The target is a DUF1857 domain-containing protein from Burkholderiales.

Target sequence: MRFEHIIEINSPQLAVQTVVPGFTRAQLWLGLMLRVQAPQRFPNGPESCEWQETAPGVFARTLRFGQHEMQDEVLAVAQQSLQFTPRPHGGTAPIRLTISIEEPQARQMVLRFVYLALGEQTAEEAYYNEYRHNAWLHNDRDMVKSLREWLDAGEFESLSH

Starting nanobody (VHH), numbered sequentially rather than by an antibody scheme: ELQLVESGGGLVQAGGSLTVSCAASGFTISRRTLHWSRQAPGKERELVATIFSGGSILYADTVKGRFTISRDNAKNTLYLQMNSLKPEDTAMYYCARQLSVRVGIDYWGQGTQVTVSG

Modelled complex:
């Protein structure tokens, strides 16, 4: 199973107007690193996150969601991509998420999200794929909405220069 | 303590309208994704409507255009407005909390019965 979607961050049409400020790549990256180091700030985020940078750009994380504890490894390539690889749990294939910053044309910036199953899915898992894809899509849209709100509130202004 | 308490179910004629509500305690509804699900006699539970923590909404195709999910964050309460009801909408209606996209639904309410006659 592989599910991919794109969310537009900066629009070329808005480059003529300053009503909605755009992200710089550095500002967007800072926001994405909050997903790694402070995921509890986001909607549907864990209640707590413990993390350790085990090598440059490599993070081992322990996430708690109510009674559930999850562990993953994050590979961060500065201002380019994040890859979240969960530790296998519960006999199901783990789902790797890759988030990439892309600039397909001048003054356009997008995030590409790729969800990849690392193994065969059960028939039951495949039955729920449509729901899971919609949940991932909406959760990723909520993440971007939070980043936009924080940008508009000036939380990233130190990087505007 | 975590609770989800549904209310407002009842008997309604086909083509009629009904609103059910779900009072939440022990957590802040705006921080979590919430669902309305239903279970008809002899059938599996099905998701009917979802409101994501950021306010995005998803409906099952069978209710799209007829049902409206909403929340009142000040009252910590989830709603389902059901219009143009059909006999096939007869079911026990549950609200549910989704803990995360990775964990899924971790808590269900006790349900409220909706019966559509005609």
């Amino acid at each position: 199973m592989r599910f991919e979607h794109i969310i537009e961050i900066n629009s070329p049409q808005l480059a003529v107007q300053t009503v909605v400020p755009g992200f710089t790549r550095a500002q967007l990256w800072l926001g994405l690193m909050l997903r790694v180091q402070a995921p509890q700030r986001f909607p549907n985020g864990p209640e707590s996150c413990e993390w350790q940078e085990t090598a440059p750009g490599v993070f081992a994380r322990t996430l708690r969601f109510g009674q559930h504890e999850m562990q993953d490894e994050v590979l961060a390539v500065a201002q380019q991509s994040l890859q979240f690889t969960p530790r296998p749990h519960g006999g199901t294939a783990p789902i790797r998420l890759t988030i990439s910053i892309e600039e397909p044309q001048a003054r356009q910036m997008v995030l590409r999200f790729v969800y990849l199953a690392l193994g065969e899915q059960t028939a039951e898992e495949a039955y729920y794929n449509e729901y899971r894809h919609n949940a991932w899509l909406h959760n990723d849209r909520d993440m971007v909405k939070s980043l936009r709100e924080w940008l508009d509130a000036g939380e990233f202004e130190s990087l505007s220069h | 303590e975590l609770q989800l308490v549904e209310s407002g179910g009842g008997l309604v004629q086909a083509g009629g309208s009904l609103t059910v509500s779900c009072a939440a305690s022990g957590f802040t509804i705006s921080r979590r994704t919430l669902h309305w699900s239903r279970q008809a006699p002899g059938k599996e539970r099905e998701l009917v409507a979802t409101i994501f923590s950021g306010g995005s909404i998803l409906y099952a195709d069978t209710v799209k255009g007829r049902f409206t999910i909403s929340r009142d964050n000040a009252k910590n309460t989830l709603y389902l407005q059901m219009n143009s009801l059909k006999p096939e909408d007869t079911a026990m209606y549950y609200c549910a909390r989704q803990l995360s996209v990775r964990v899924g639904i971790d808590y269900w309410g006790q349900g409220t019965q909706v019966t559509v006659s005609g």

All structures and binding outcomes described here are computed, and none has been measured in the laboratory.

## Step 1: R32T

The CDR1 mutation R32T underperforms the starting design in silico. The arginine donates a hydrogen bond to the backbone of target G45, which the much shorter threonine probably cannot reach. This remains an inference, because the mutant cannot be placed reliably on the target.

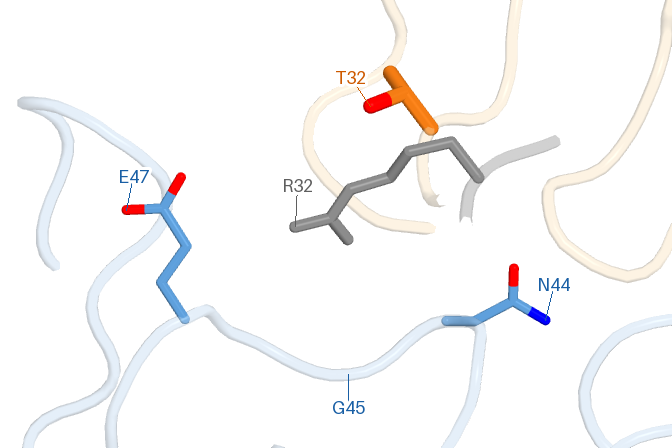
R32T is shown near target N44, G45 and E47, with the old side chain gray, the new one orange and target residues blue. Only one of the repeated predictions is pictured each time, with dashes for its possible hydrogen bonds; only those that persist from model to model count as bonds in the text.

## Step 2: R102L

R102L, in CDR3, is predicted to be harmful, and the starting design stays. Binder R102 packs against target M70 and forms a salt bridge with D72, although it also lies near the positive charge of target R61. Leucine cannot form that bridge, but without a trustworthy model of the mutant complex, the cause of the loss is unresolved.

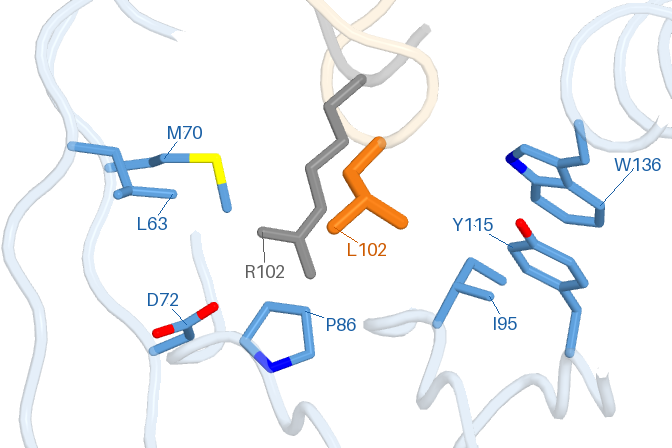
R102L is shown among target residues including M70, D72, P86 and I95.

## Step 3: V101L

The modelled interface deteriorates with V101L in CDR3, so the mutation is dropped. Valine rests against A135, W136 and N139 on a target helix. The longer leucine may fit poorly in the loop as it sits in this design, though no dependable pose emerges to confirm that.

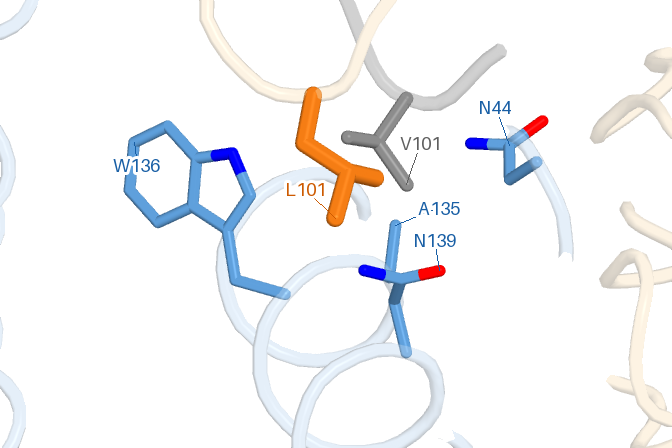
V101L is shown beside target N44, A135, W136 and N139.

## Step 4: S100T

S100T also underperforms in silico and is discarded. The CDR3 serine lies against the ring of target F65. Threonine keeps the hydroxyl but adds a methyl group close to the backbone, which could restrict the shape of the loop. The mutant's placement is too uncertain to test this idea.

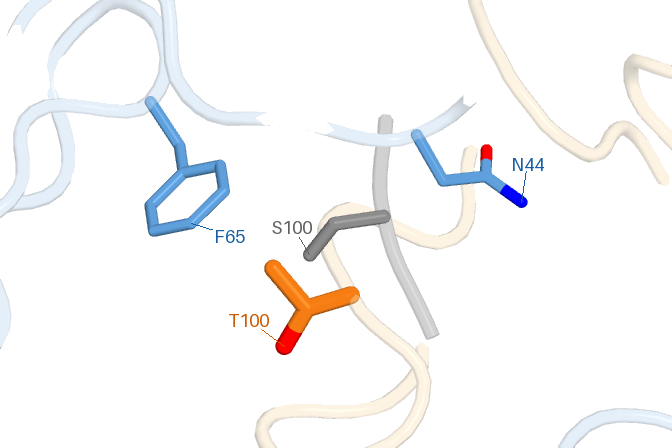
S100T is shown with target N44 and F65.

## Step 5: I105Y

With I105Y in CDR3, the modelled interface improves, and this becomes the best design so far. Neither isoleucine nor tyrosine makes a steady contact with the target, but the binder shifts its pose. Binder R32 and R97 gain salt bridges to target E47, and framework residue L2 meets target G66. Packing is lost between binder S56 and target H138, and between binder V103 and target H68. The benefit therefore appears indirect, perhaps arising from better charge pairing in the new pose.

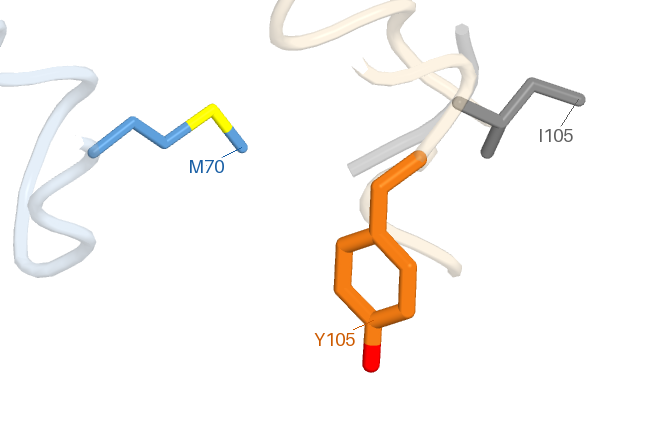
I105Y is shown near target M70, with the old binder laid onto the new pose.

## Step 6: S100N/R102L

The CDR3 pair S100N/R102L outperforms the best design so far by a wide margin in silico and is carried forward. Before the change, binder R102 pairs with target D72, but it also lies against nonpolar F84 and L97 and near the like charges of target R35 and R61. Leucine instead nestles among target P86, I95, L97 and Y115, and its backbone hydrogen-bonds to that of I95. Binder N100 keeps the contact with target F65 and adds M70, while binder V103 trades target M70 for H89.

Filling a hydrophobic pocket and relieving charge repulsion is a plausible explanation, but neither mutation can be credited alone. R102L underperforms by itself in step 2, so its value seems to depend on S100N, I105Y or both.

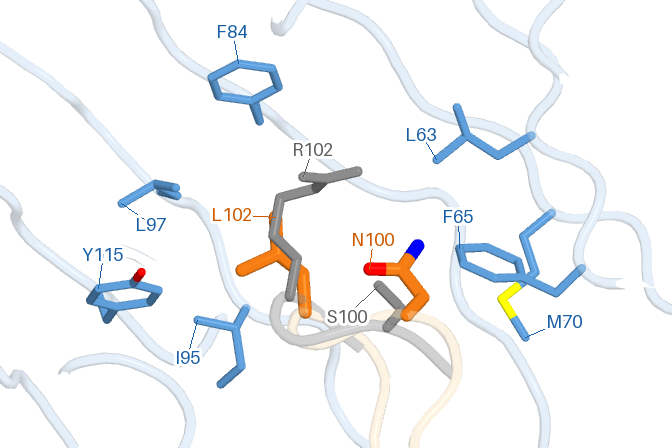
S100N/R102L is shown among target residues including F65, M70, I95, L97 and Y115.

## Step 7: G54D

G54D, in CDR2, is predicted to be helpful and joins the best design so far. Glycine offers only a backbone hydrogen bond to target D142. Aspartate instead hydrogen-bonds to target H138 and packs against both H138 and D142, suggesting that a short polar side chain suits this face of the helix despite the neighbouring acid. Elsewhere, binder L2, L47 and L58 gain contacts with target F65, Y127 and E130, respectively, while binder R45 loses a backbone hydrogen bond to target Y128.

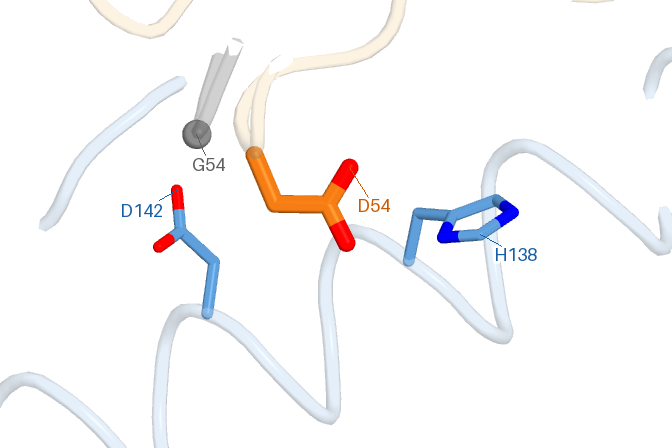
G54D is shown beside target H138 and D142.

## Step 8: S53T

S53T in CDR2 is predicted to be harmless but brings no gain, so serine stays. Both residues touch target N44 and hydrogen-bond to D142. Threonine adds packing against target P43 and D142 and a hydrogen bond to the H138 backbone, yet these extra contacts do not translate into a better result.

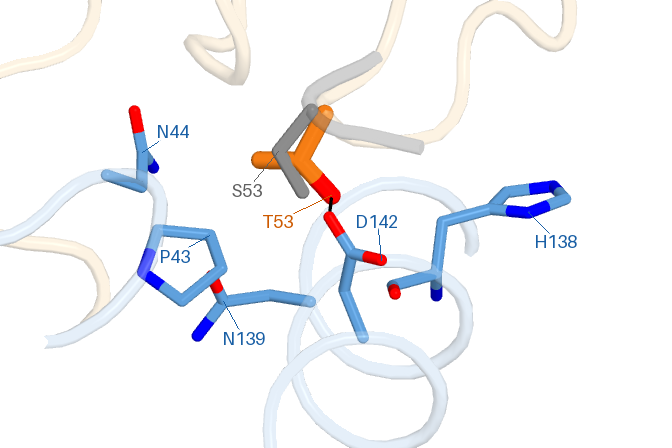
S53T is shown with target P43, N44, H138, N139 and D142.

## Step 9: V101T

The modelled interface is essentially unchanged by V101T, which is not adopted. Threonine has nearly the shape of valine and preserves both the packing and the backbone hydrogen bond with target W136. This CDR3 position appears to tolerate some polarity.

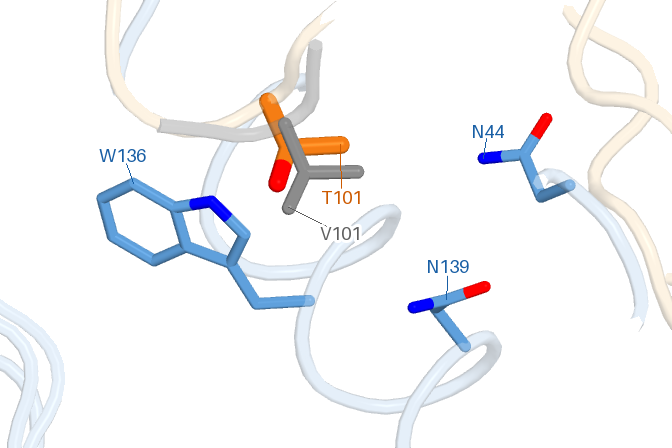
V101T is shown near target N44, W136 and N139.

## Step 10: D106G

D106G in CDR3 makes the modelled interface deteriorate sharply and is rejected. Aspartate hydrogen-bonds to target Y131, whereas glycine only grazes target H68. Binder L2 also loses packing against target F65 and Q67, and binder R31 loses its backbone pairing with target N44. Removing the side chain may both release an anchor and loosen the loop, with effects that spread across the interface.

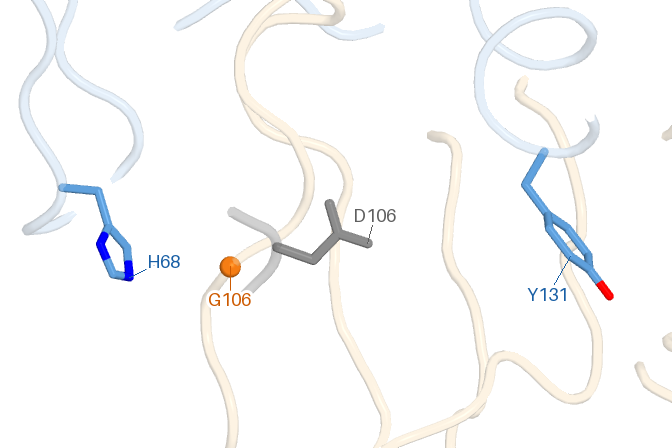
D106G is shown with target H68 and Y131.

## Step 11: L102W

L102W underperforms the best design so far in silico, and leucine is retained. Tryptophan does not occupy leucine's pocket at target P86, I95, L97 and Y115. It lies instead against target R35, P39, G45, P46, L63 and F65 and hydrogen-bonds to the N44 backbone. The pose shifts, and binder L2 loses its hold on target G66 and Q67. The indole ring is probably too large for the original pocket.

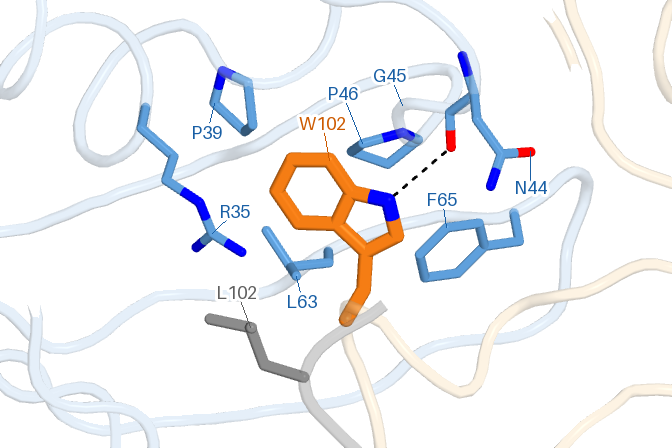
L102W is shown near target R35, P39, N44, L63 and F65, with the old binder laid onto the new pose.

## Step 12: N100M

The CDR3 mutation N100M is predicted to be harmful and is not kept. Methionine retains asparagine's contacts with target F65 and M70 and extends to H68, E69 and H89. However, binder L2 loses packing against target F65 and Q67, and binder L58 parts from target E130. The longer side chain may gain local contact at the expense of the overall fit.

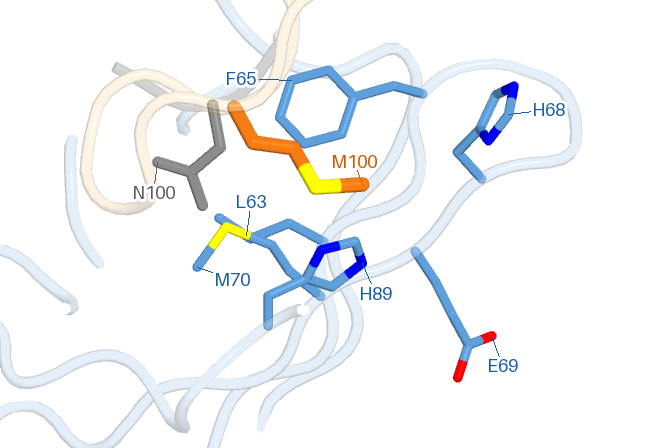
N100M is shown among target L63, F65, H68, E69, M70 and H89.

## Step 13: R31Y

R31Y in CDR1 performs on a par with the best design so far in silico, so arginine remains. Tyrosine preserves the packing against target P43 and the backbone pairing with N44. It gives up a salt bridge to target D142 but also removes a positive charge near target K145, and these effects may roughly cancel.

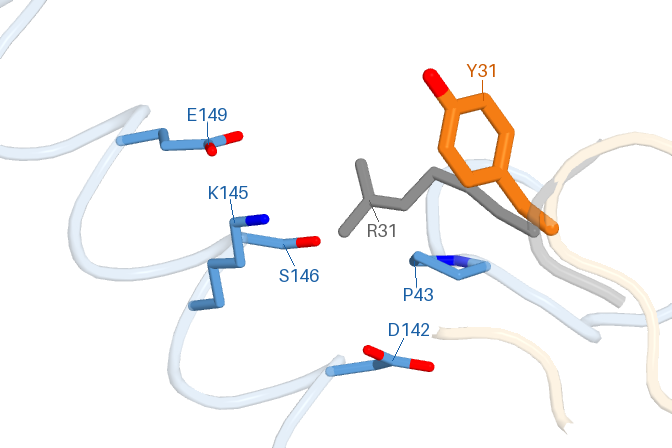
R31Y is shown with target P43, D142, K145, S146 and E149.

## Step 14: Y107H

Y107H, at the end of CDR3, is predicted to be neutral and is left out. Tyrosine packs against target H68, whereas histidine hydrogen-bonds to it. The bond from binder D106 to target Y131 disappears at no evident net cost, which suggests that losing this bond does not fully explain step 10.

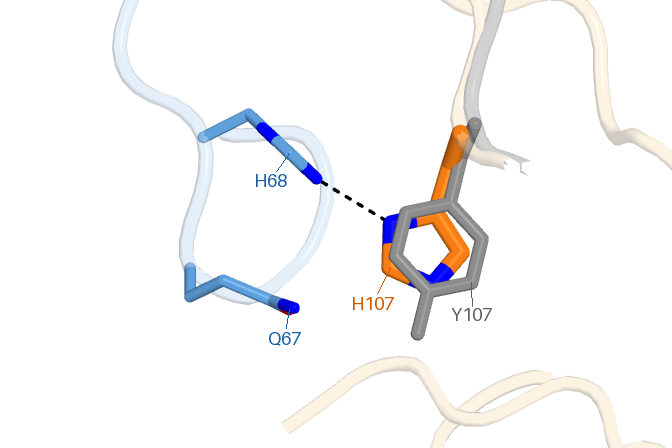
Y107H is shown beside target Q67 and H68.

## Step 15: F52Y/V101L

With F52Y/V101L, the modelled interface neither improves nor deteriorates, and neither mutation is kept. In CDR2, tyrosine maintains phenylalanine's packing against target N134, A135 and H138 and adds Y131. In CDR3, leucine holds on to target W136 and also reaches N44 and N139. The contrast with step 3 suggests that tolerance of V101L depends on the surrounding design, although the paired mutations could also offset each other.

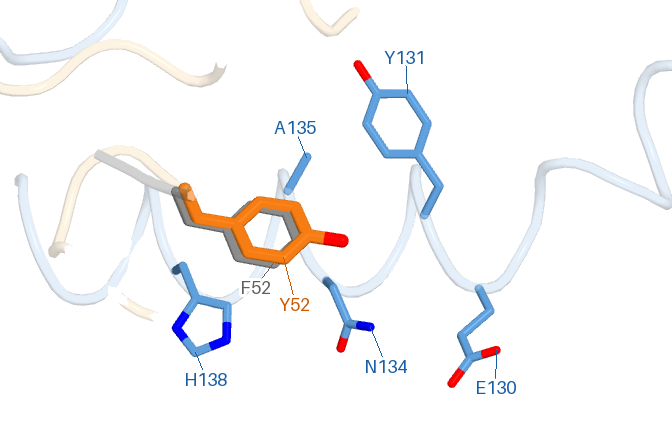
F52Y is shown against target E130, Y131, N134, A135 and H138.

## Step 16: F52D/R97Y

F52D/R97Y is predicted to be very harmful and is rejected. Binder D52 still touches target H138 but loses the aromatic ring's contacts with N134 and A135. In CDR3, Y97 merely brushes target F65 and cannot replace arginine's salt bridge to E47. Binder R32 loses its own bridge to target E47 as well. Poorer helix packing and lost charge pairing are both plausible causes, and their shares cannot be separated.

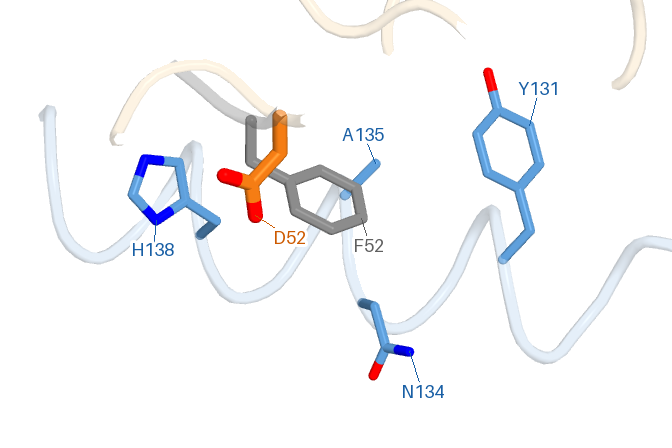
F52D is shown against target Y131, N134, A135 and H138.

## Step 17: S56T/L58S

The CDR2 pair S56T/L58S makes no appreciable difference in silico and is not carried forward. Threonine still packs against target H138 but lacks serine's hydrogen bond, and shortening binder L58 removes its contact with target E130. Gains elsewhere, including a salt bridge from binder R45 to target E124, may balance these and other losses.

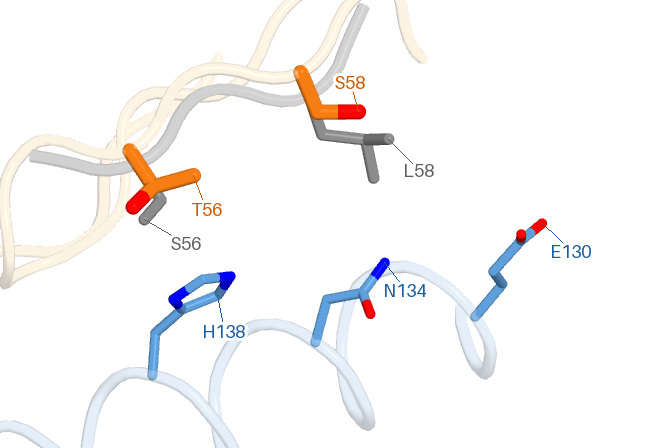
S56T/L58S is shown near target E130, N134 and H138.

## The final design and what the target favors

The best design overall carries G54D/S100N/R102L/I105Y. It far outperforms the starting nanobody in silico, and its interface is predicted with confidence.

Final sequence: ELQLVESGGGLVQAGGSLTVSCAASGFTISRRTLHWSRQAPGKERELVATIFSDGSILYADTVKGRFTISRDNAKNTLYLQMNSLKPEDTAMYYCARQLNVLVGYDYWGQGTQVTVSG

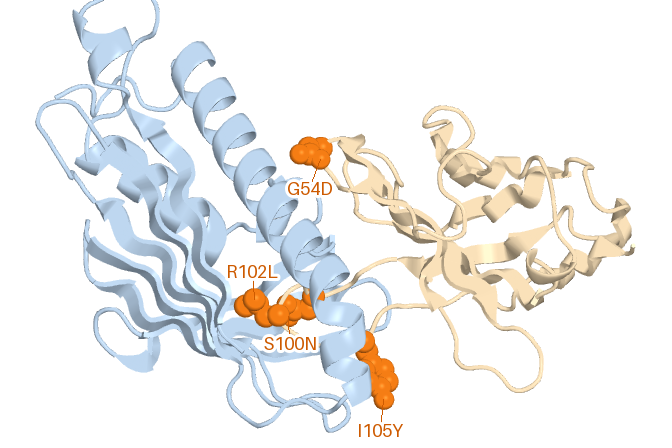
The final complex is shown with the target pale blue, the binder pale orange and the side chains that differ from the start as orange spheres.

The predictions favor a CDR3 that fits the target's hydrophobic surface without overfilling it. Binder L102 occupies the pocket at target P86, I95, L97 and Y115, while binder L99 and N100 cover target F65 and M70. Leucine at 102 is favored in the company of binder N100 and Y105, the latter apparently acting through the pose. Binder position 101 contacts target W136 and accepts valine or threonine.

Along the target helix, the models favor an aromatic ring at binder position 52 and aspartate at 54, both meeting target H138. Polar anchors complete the interface: binder R32 and R97 pair with target E47, the CDR1 backbone bonds to target N44, and binder D106 reaches target Y131. Binder positions 31, 53, 56, 58 and 107 tolerate the substitutions tried.

The predictions argue against tryptophan at binder position 102, methionine at 100 and, in the starting design at least, threonine at 32 or 100. They weigh most heavily against glycine at 106 and against losing the ring at 52 together with the positive charge at 97. Additional local contacts alone do not ensure a better modelled interface.